Designing a small binder for the glycine cleavage system H protein

The chemical problem at this site was one of mixed character. A small patch of valine, proline and tryptophan lay among charged side chains of both signs, so a binder had to cover nonpolar surface while accommodating lysines and glutamates. The target was the bacterial glycine cleavage system H protein, and the binder had 77 residues. Every structure and outcome here came from a model's prediction, and none from an experiment.

Target sequence: MAVVNGCNIPEDLLYDVDAEANAFTWAKDNGDGTFTIGLTSVATAMAGRLVAYTPKKVGKSVERRKSVATIESGKWVGPVPSPLSGEIVEINESLKGNPALVNDDPYGAGWIAKIKPSNPDEVGQLLKGQSAIDALTKVINEKGIKCG

Starting binder: SNYLWFPYDFDPEDPFDRRLKNILRLIYIYEDADRAEREFREAVREFGDDPEKREVLEEFREFLDRVKEEIRRERAQ

In silico complex, binder last:
């Protein structure tokens, strides 16, 4: 677990970090051909406390960097860009009644969707380890992000 | 950029910001492109004489066109 300006960055996840795409997401290999995806603590710090979560439907295919869900806070409405192209195989029903789980536990209970990748080569495009930490640290510093 | 997001932090007490956020709900959540377009045209009429708001509206026009096209593409699949 790395911590940068109070923002937690788990070291065992894959990351999609791209400021132009507003991509600040993580992916976890579930070991069964699917990936769980979510927002980083960096993304939730920027978005603010969520009040709504509107996922795409299970069975829908999404492309990498296209919307898998819409989130809303007091100051923001926007897409969660999927880190991977694929089929949505599960949505987080717990967020329907408590969207702020994304803020409170972004890497655990606050997960956004599970994806079955349609293009496995995209997994190799995701950042991990020190490369992910460096990319997220750059965003934190450039935007003045503080967590906690 | 060609991505489907709008870089703007909304002040819930500002009438202009409330209008733009409502248009975002119409397009992202309800996928109601016709109503989103109508509400955008109302915003241009109401706020377009303010130079700072006009600049935001011009950027929002380009963004709205990109998101409307993405909705059309997804529905054609």
């Amino acid at each position: 677990m790395a911590v940068v300006n109070g923002c937690n960055i788990p070291e065992d996840l894959l990351y999609d970090v791209d400021a132009e795409a507003n991509a600040f997401t993580w992916a976890k290999d579930n070991g069964d051909g699917t990936f769980t995806i979510g927002l980083t603590s960096v993304a939730t710090a920027m978005a603010g406390r969520l009040v709504a979560y509107t996922p795409k439907k299970v069975g829908k295919s999404v492309e990498r960097r296209k919307s898998v869900a819409t989130i809303e806070s007091g100051k923001w409405v926007g897409p969660v860009p999927s880190p991977l192209s694929g089929e949505i195989v599960e949505i987080n029903e717990s967020l329907k009644g408590n969207p702020a789980l994304v803020n409170d536990d972004p890497y655990g209970a606050g997960w956004i969707a599970k994806i079955k990748p349609s293009n496995p080569d995209e997994v190799g495009q995701l950042l991990k380890g020190q490369s992910a930490i460096d990319a997220l640290t750059k965003v934190i510093n450039e935007k003045g992000i503080k967590c906690g | 950029s060609n991505y489907l997001w709008f870089p703007y932090d909304f002040d819930p007490e500002d009438p202009f910001d409330r209008r733009l956020k409502n248009i975002l709900r119409l397009i992202y959540i309800y996928e109601d492109a016709d109503r989103a377009e109508r509400e955008f045209r109302e915003a241009v009429r109401e706020f377009g004489d303010d130079p700072e708001k006009r600049e935001v509206l011009e950027e929002f026009r380009e963004f709205l066109d990109r998101v409307k096209e993405e909705i059309r593409r997804e529905r054609a699949q």

At the start, the binder's N-terminal loop ran past target Glu20, Lys75 and Trp76. Its first helix lay across target Thr70, Glu72 and Val77, and its third faced target Lys56 and Lys66. Each mutant was made from the best binder so far, the working design, and compared with it. All mutations were in the binder.

1. The first mutant changed phenylalanine 10 to tyrosine and glutamate 70 to lysine. The loop phenylalanine had packed against target Lys75 and shared a backbone hydrogen bond with it, while the third-helix glutamate had formed a salt bridge with target Lys66. Carrying both mutations, the binder was predicted to be far weaker, and they were dropped. No reliable bound structure emerged. Repulsion between lysines was plausible, but the tyrosine could also have contributed.

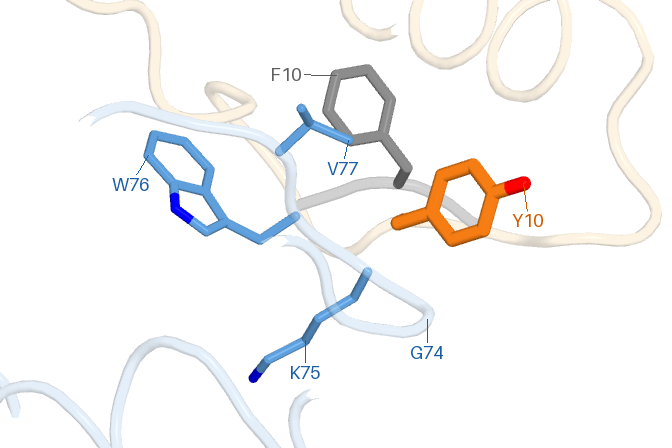
Phenylalanine 10 to tyrosine, overlaid on the earlier pose near target Lys75 and Trp76, with the old side chain gray, the new one orange and target residues blue. The close-ups each come from a single predicted structure, whose polar contacts are dashed; a bond that most other predictions lack is treated as absent in the text.

2. Next came two loop mutations, leucine 4 to proline and proline 12 to leucine. The old leucine had grazed target Lys66 and Pro79, and the old proline target Gly74. This mutant was predicted to bind better and became the working design. Both new residues remained peripheral, but binder Ser1 gained hydrogen bonds to target Lys66, and binder Tyr3 a backbone hydrogen bond to target Arg65. The loop had perhaps settled into a more suitable shape.

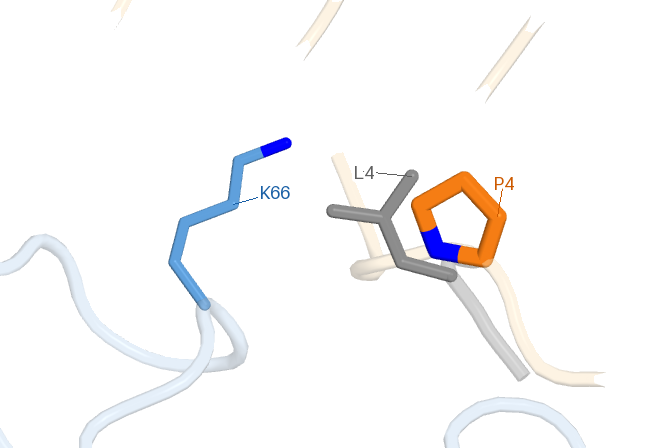
Leucine 4 to proline, with target Lys66.

3. This mutant combined isoleucine 29 to leucine with glutamate 70 to aspartate. The first-helix isoleucine had rested on target Thr70, and the glutamate had paired with target Lys66. So mutated, the binder was expected to bind much less strongly, and it was set aside. Yet the leucine touched target Thr54 as well as Thr70, and the aspartate kept the salt bridge. The contacts did not explain the loss.

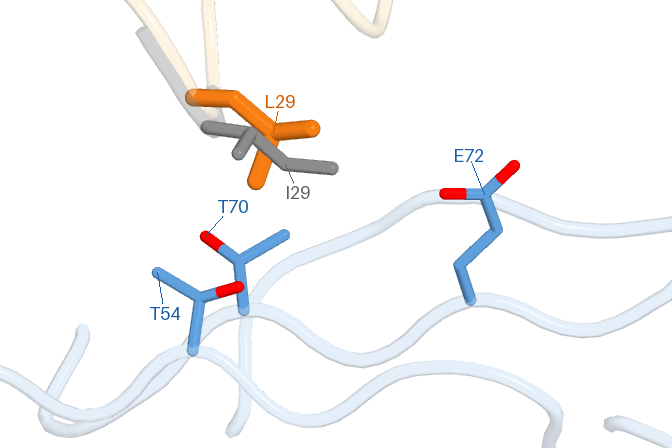
Isoleucine 29 to leucine, with target Thr54, Thr70 and Glu72.

4. Here the mutations were phenylalanine 6 to methionine and arginine 25 to lysine. The loop phenylalanine had only brushed target Trp76, whereas the first-helix arginine had packed and formed a salt bridge with target Glu72. Predicted affinity was greatly diminished, so neither was kept. The model could not place the binder convincingly. Since lysine preserved the positive charge, a simple loss of charge could not be the reason.

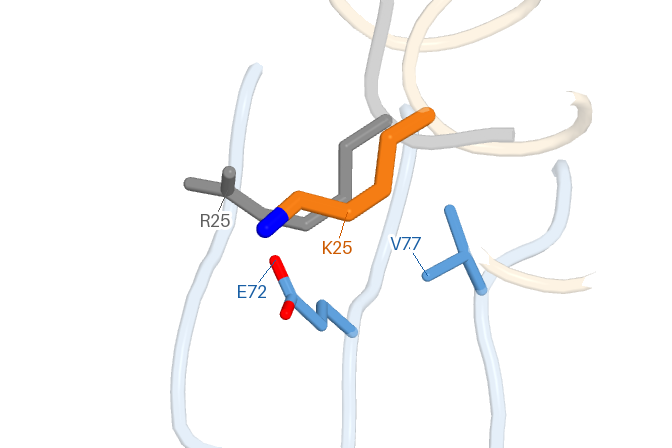
Arginine 25 to lysine, with target Glu72 and Val77.

5. We come to tryptophan 5 to tyrosine and phenylalanine 10 to leucine. The loop tryptophan had hydrogen-bonded to the backbone of target Glu20 and packed on target Asn22, Trp76 and Pro79; the phenylalanine had lain against target Lys75. The result was a predicted gain in affinity, and both were carried forward. The replacements preserved those contacts, and binder Asp9 gained a salt bridge to target Lys75. Smaller side chains may have let the loop sit more comfortably.

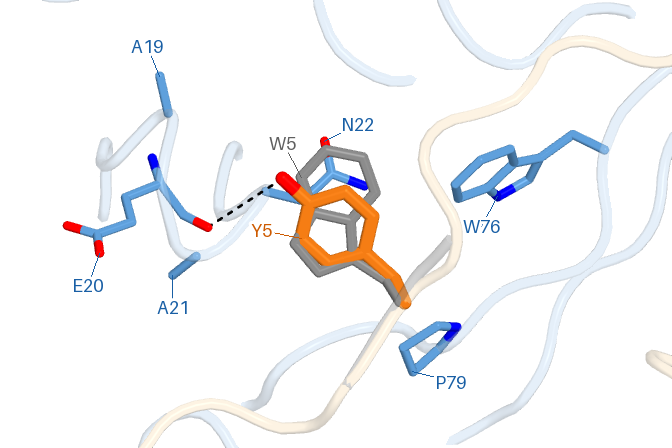
Tryptophan 5 to tyrosine, with target Glu20, Asn22, Trp76 and Pro79.

6. Asparagine 2 to tyrosine was made alone, at a loop position that had touched target Ala21. Relative to the working design, modelled binding improved, and the tyrosine stayed. It packed on both target Glu20 and Ala21, as binder Tyr5 now did too. The broader ring presumably covered enough of this helical surface to outweigh small losses elsewhere, including a backbone hydrogen bond from binder Ser1.

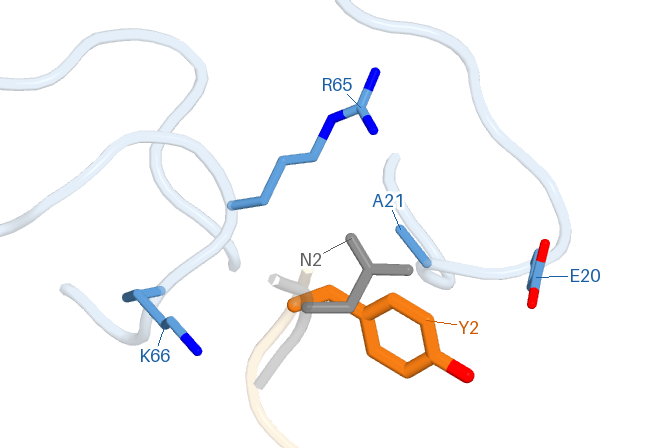
Asparagine 2 to tyrosine, with target Glu20, Ala21, Arg65 and Lys66.

7. Leucine 12 to methionine was paired with glutamate 70 to lysine. The leucine by now packed on target Gly74, and the glutamate still bridged to target Lys66. With these mutations the binder was probably far weaker, by the prediction, and was discarded. It had no dependable pose. Lysine 70 had now accompanied two such losses, which strengthened the case for repulsion without isolating it.

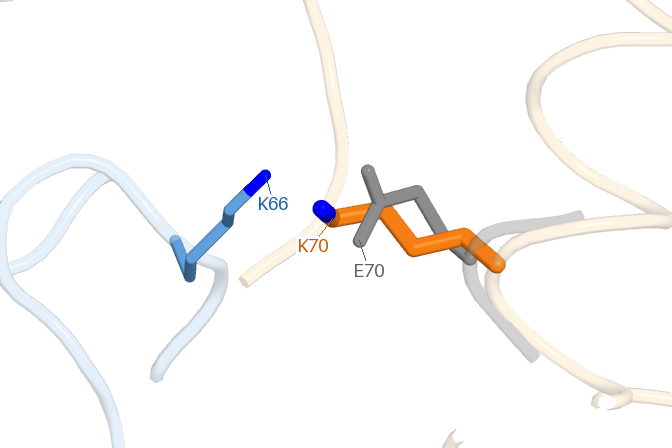
Glutamate 70 to lysine, overlaid on the earlier pose, with target Lys66.

8. Leucine 10 to glutamate and arginine 25 to asparagine altered the residues lying against target Lys75 and Glu72, respectively. This mutant was computed to bind much worse and went no further. Its position on the target was uncertain. Glutamate might have suited the lysine's charge, but it replaced a nonpolar contact, and asparagine could not make a salt bridge. Either could have been responsible.

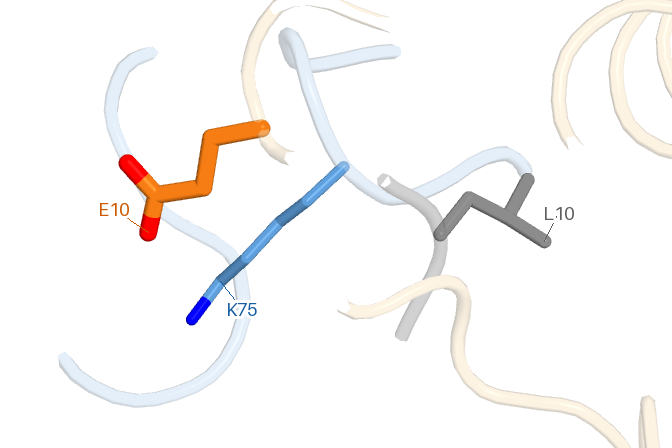
Leucine 10 to glutamate, overlaid on the earlier pose, with target Lys75.

9. Consider proline 4 to isoleucine with tyrosine 28 to phenylalanine. The proline had skimmed target Pro79, while the first-helix tyrosine had covered target Thr70, Val77, Gly78 and Pro79. The mutated binder was expected to hold the target far less strongly, and it was not kept. Phenylalanine retained the packing and added a backbone hydrogen bond to target Thr70, but binder residues 1 to 3 lost contacts, including the bond to target Arg65. That suggested the proline had shaped the loop, although the missing hydroxyl could also have mattered.

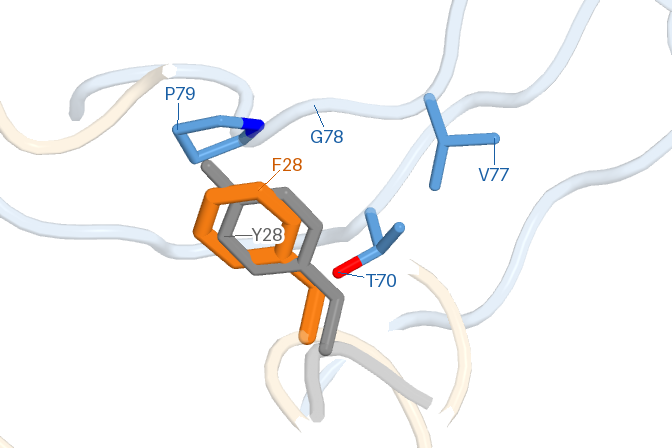
Tyrosine 28 to phenylalanine, with target Thr70, Val77, Gly78 and Pro79.

10. The next pair was tyrosine 2 to alanine and proline 7 to asparagine. The tyrosine had covered target Glu20 and Ala21, and the loop proline had lightly touched target Trp76. Computed affinity diminished, and the working design stood. Alanine reached only target Ala21, and binder Tyr5 lost its packing on both helix residues. This roughly reversed mutant 6, pointing to the lost ring, though the asparagine was not tested separately.

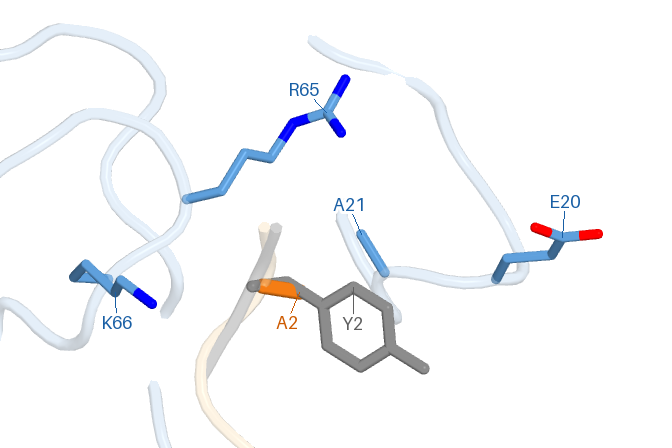
Tyrosine 2 to alanine, with target Glu20, Ala21, Arg65 and Lys66.

11. Glutamate 74 to arginine was a single mutation in the third helix, where the glutamate had formed a salt bridge with target Lys56. It brought a predicted loss of affinity and was rejected. The arginine lay close to that same lysine, so attraction had probably become repulsion.

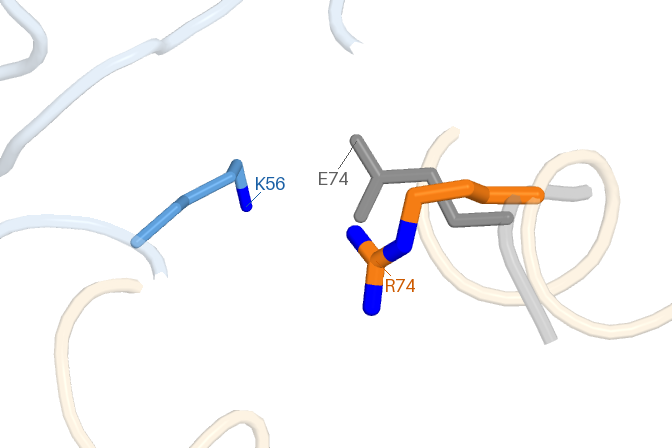
Glutamate 74 to arginine, with target Lys56.

12. Tyrosine 5 to leucine came with glutamate 70 to tryptophan. The tyrosine had hydrogen-bonded to the backbone of target Glu20 and packed from there across to Trp76 and Pro79; the glutamate had paired with target Lys66. Modelled binding deteriorated sharply, and both were abandoned. No credible complex was found. Leucine lacked the ring and side-chain hydrogen-bond donor shared by tyrosine and tryptophan, though bulk at position 70 offered another explanation.

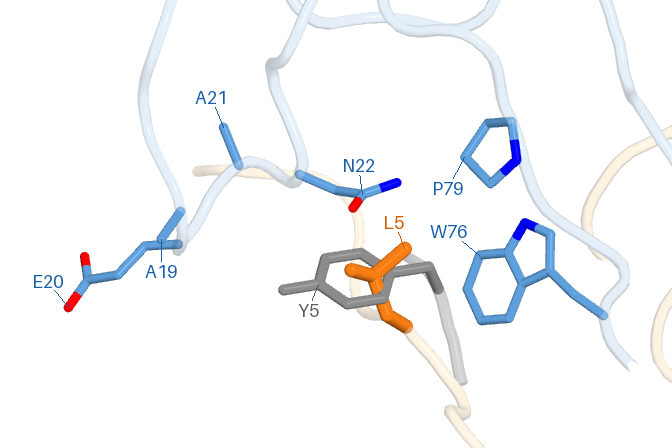
Tyrosine 5 to leucine, with target Glu20, Asn22, Trp76 and Pro79.

13. Leucine 10 to isoleucine and glutamate 70 to methionine changed the partners of target Lys75 and Lys66. Carrying them, the binder was predicted to be about as strong as the working design, which stayed in place. Isoleucine kept the leucine's contacts, and methionine packed on target Lys66, while binder Asp9 lost its hold on target Lys75. The salt bridge at position 70 thus seemed dispensable, perhaps because methionine could lie along the lysine's hydrocarbon stem.

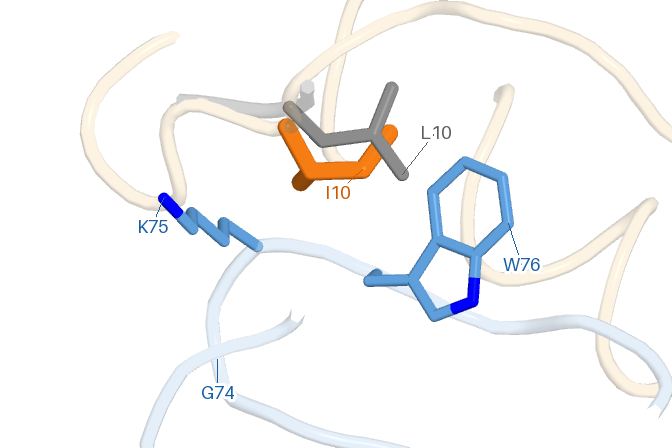
Leucine 10 to isoleucine, with target Gly74, Lys75 and Trp76.

14. Another mutant joined leucine 12 to isoleucine with arginine 25 to tyrosine. The old residues had met target Gly74 and Glu72, respectively. It was predicted to bind far worse and was dropped. The model gave no trustworthy pose. As in mutant 8, the positive partner of target Glu72 had gone, a likely cause, but again a second mutation was present.

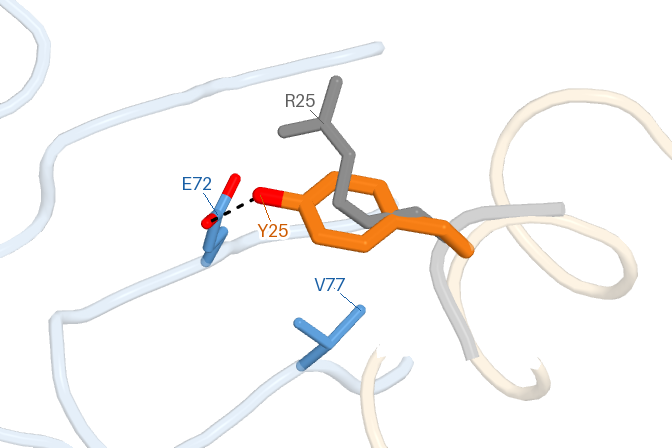
Arginine 25 to tyrosine, with target Glu72 and Val77.

15. Tyrosine 2 to arginine and leucine 10 to proline both fell in the loop, where the tyrosine had packed on target Glu20 and Ala21, and the leucine had packed and backbone-bonded with target Lys75. With these in place, the binder was expected to bind much less strongly, and neither was retained. Neither new residue held a consistent contact, and binder Tyr5 lost its hydrogen bond to target Glu20. Proline, with its constrained backbone and no amide hydrogen, may have helped dislodge the loop.

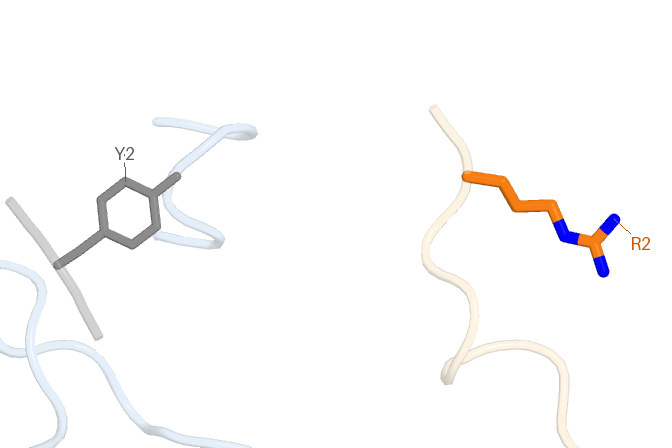
Tyrosine 2 to arginine, with the old binder overlaid on the new pose and no target residue near enough to draw.

16. Leucine 24 to phenylalanine replaced a first-helix residue that had rested on target Val77. Predicted affinity was roughly retained, and the working design was left alone. The ring packed on the same valine, while neighbouring contacts were traded: binder Leu10 gained target Trp76, for example, and binder Asp9 lost target Lys75. Either hydrophobic side chain apparently served.

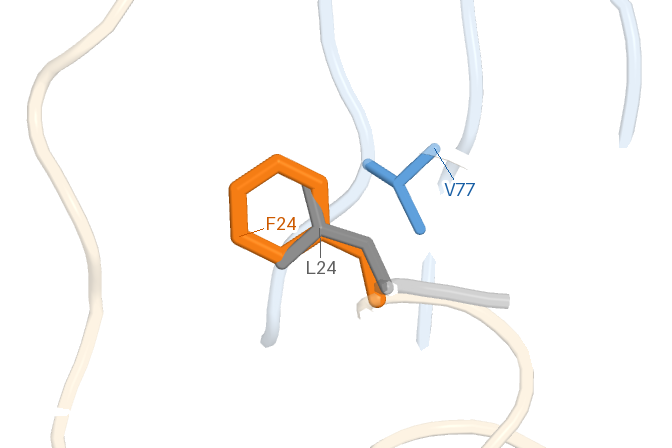
Leucine 24 to phenylalanine, with target Val77.

17. Arginine 25 to lysine and glutamate 74 to tyrosine replaced the salt-bridge partners of target Glu72 and Lys56. The prediction was near parity, and the pair was not adopted. Lysine kept its bridge, while tyrosine packed on target Lys56 and Lys60 and hydrogen-bonded to the backbone of target Lys57, perhaps compensating for the lost charge. Lysine 25 was tolerable here, which cast suspicion on methionine 6 in mutant 4.

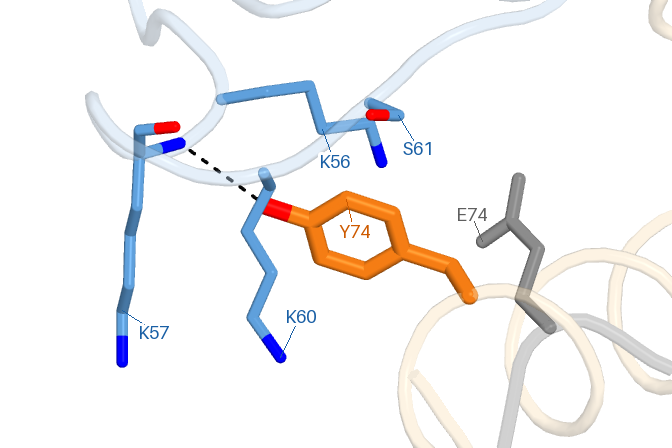
Glutamate 74 to tyrosine, with target Lys56, Lys57, Lys60 and Ser61.

18. This mutant carried lysine 21 to asparagine and glutamate 59 to arginine. The first-helix lysine had packed on target Glu72 and Val77, formed a salt bridge with the former, and hydrogen-bonded to the backbone of target Ser73. The third-helix glutamate had made no lasting contact. Modelled binding improved, and both were kept. Asparagine merely grazed target Val77, and arginine stayed clear of the target. Binder Leu10 gained packing on target Trp76, but binder Asp9 lost its salt bridge, so the contacts did not account for the gain.

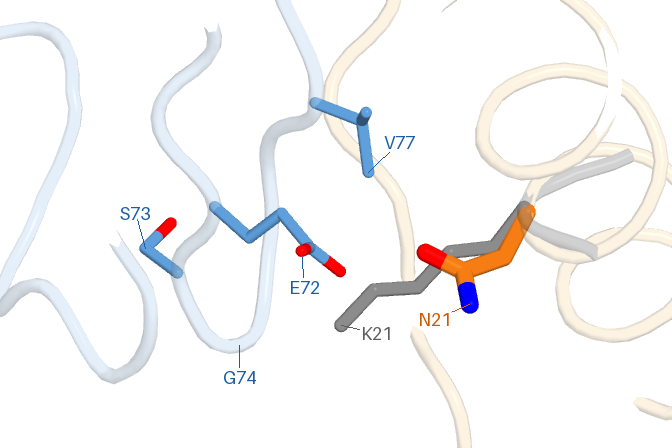
Lysine 21 to asparagine, with target Glu72, Ser73, Gly74 and Val77.

That last mutant was the best overall, accumulating the mutations of mutants 2, 5, 6 and 18. It had a confidently modelled interface and was predicted to bind far better than the starting binder.

Final binder: SYYPYFPYDLDLEDPFDRRLNNILRLIYIYEDADRAEREFREAVREFGDDPEKREVLERFREFLDRVKEEIRRERAQ

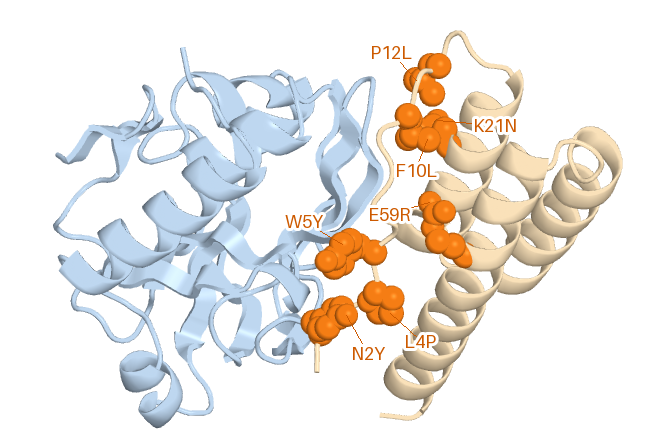
The final complex, with the target pale blue, the binder pale orange and side chains differing from the start shown as orange spheres.

So what did this target want? In the binder's loop, the predictions favored tyrosine at position 2 against target Glu20 and Ala21, and a hydrogen-bonding aromatic at 5, reaching the target's Glu20 backbone and Trp76. They favored leucine or isoleucine at 10, preserving the backbone bond to target Lys75, and the combination of proline at 4 with leucine at 12. In the first helix, they favored a hydrophobic residue at 24 over target Val77, tyrosine at 28 across target Thr70 and Pro79, and a positive charge at 25 for target Glu72. The second salt bridge to that glutamate, from position 21, appeared unnecessary.

Facing target Lys66 and Lys56, the predictions accepted glutamates at binder positions 70 and 74, or methionine and tyrosine respectively. They argued against positive charge at either, most cleanly at 74. On the weaker evidence of paired mutations, they also disfavored removing the ring at 2 or 5, neutralizing 25, and placing proline or glutamate at 10.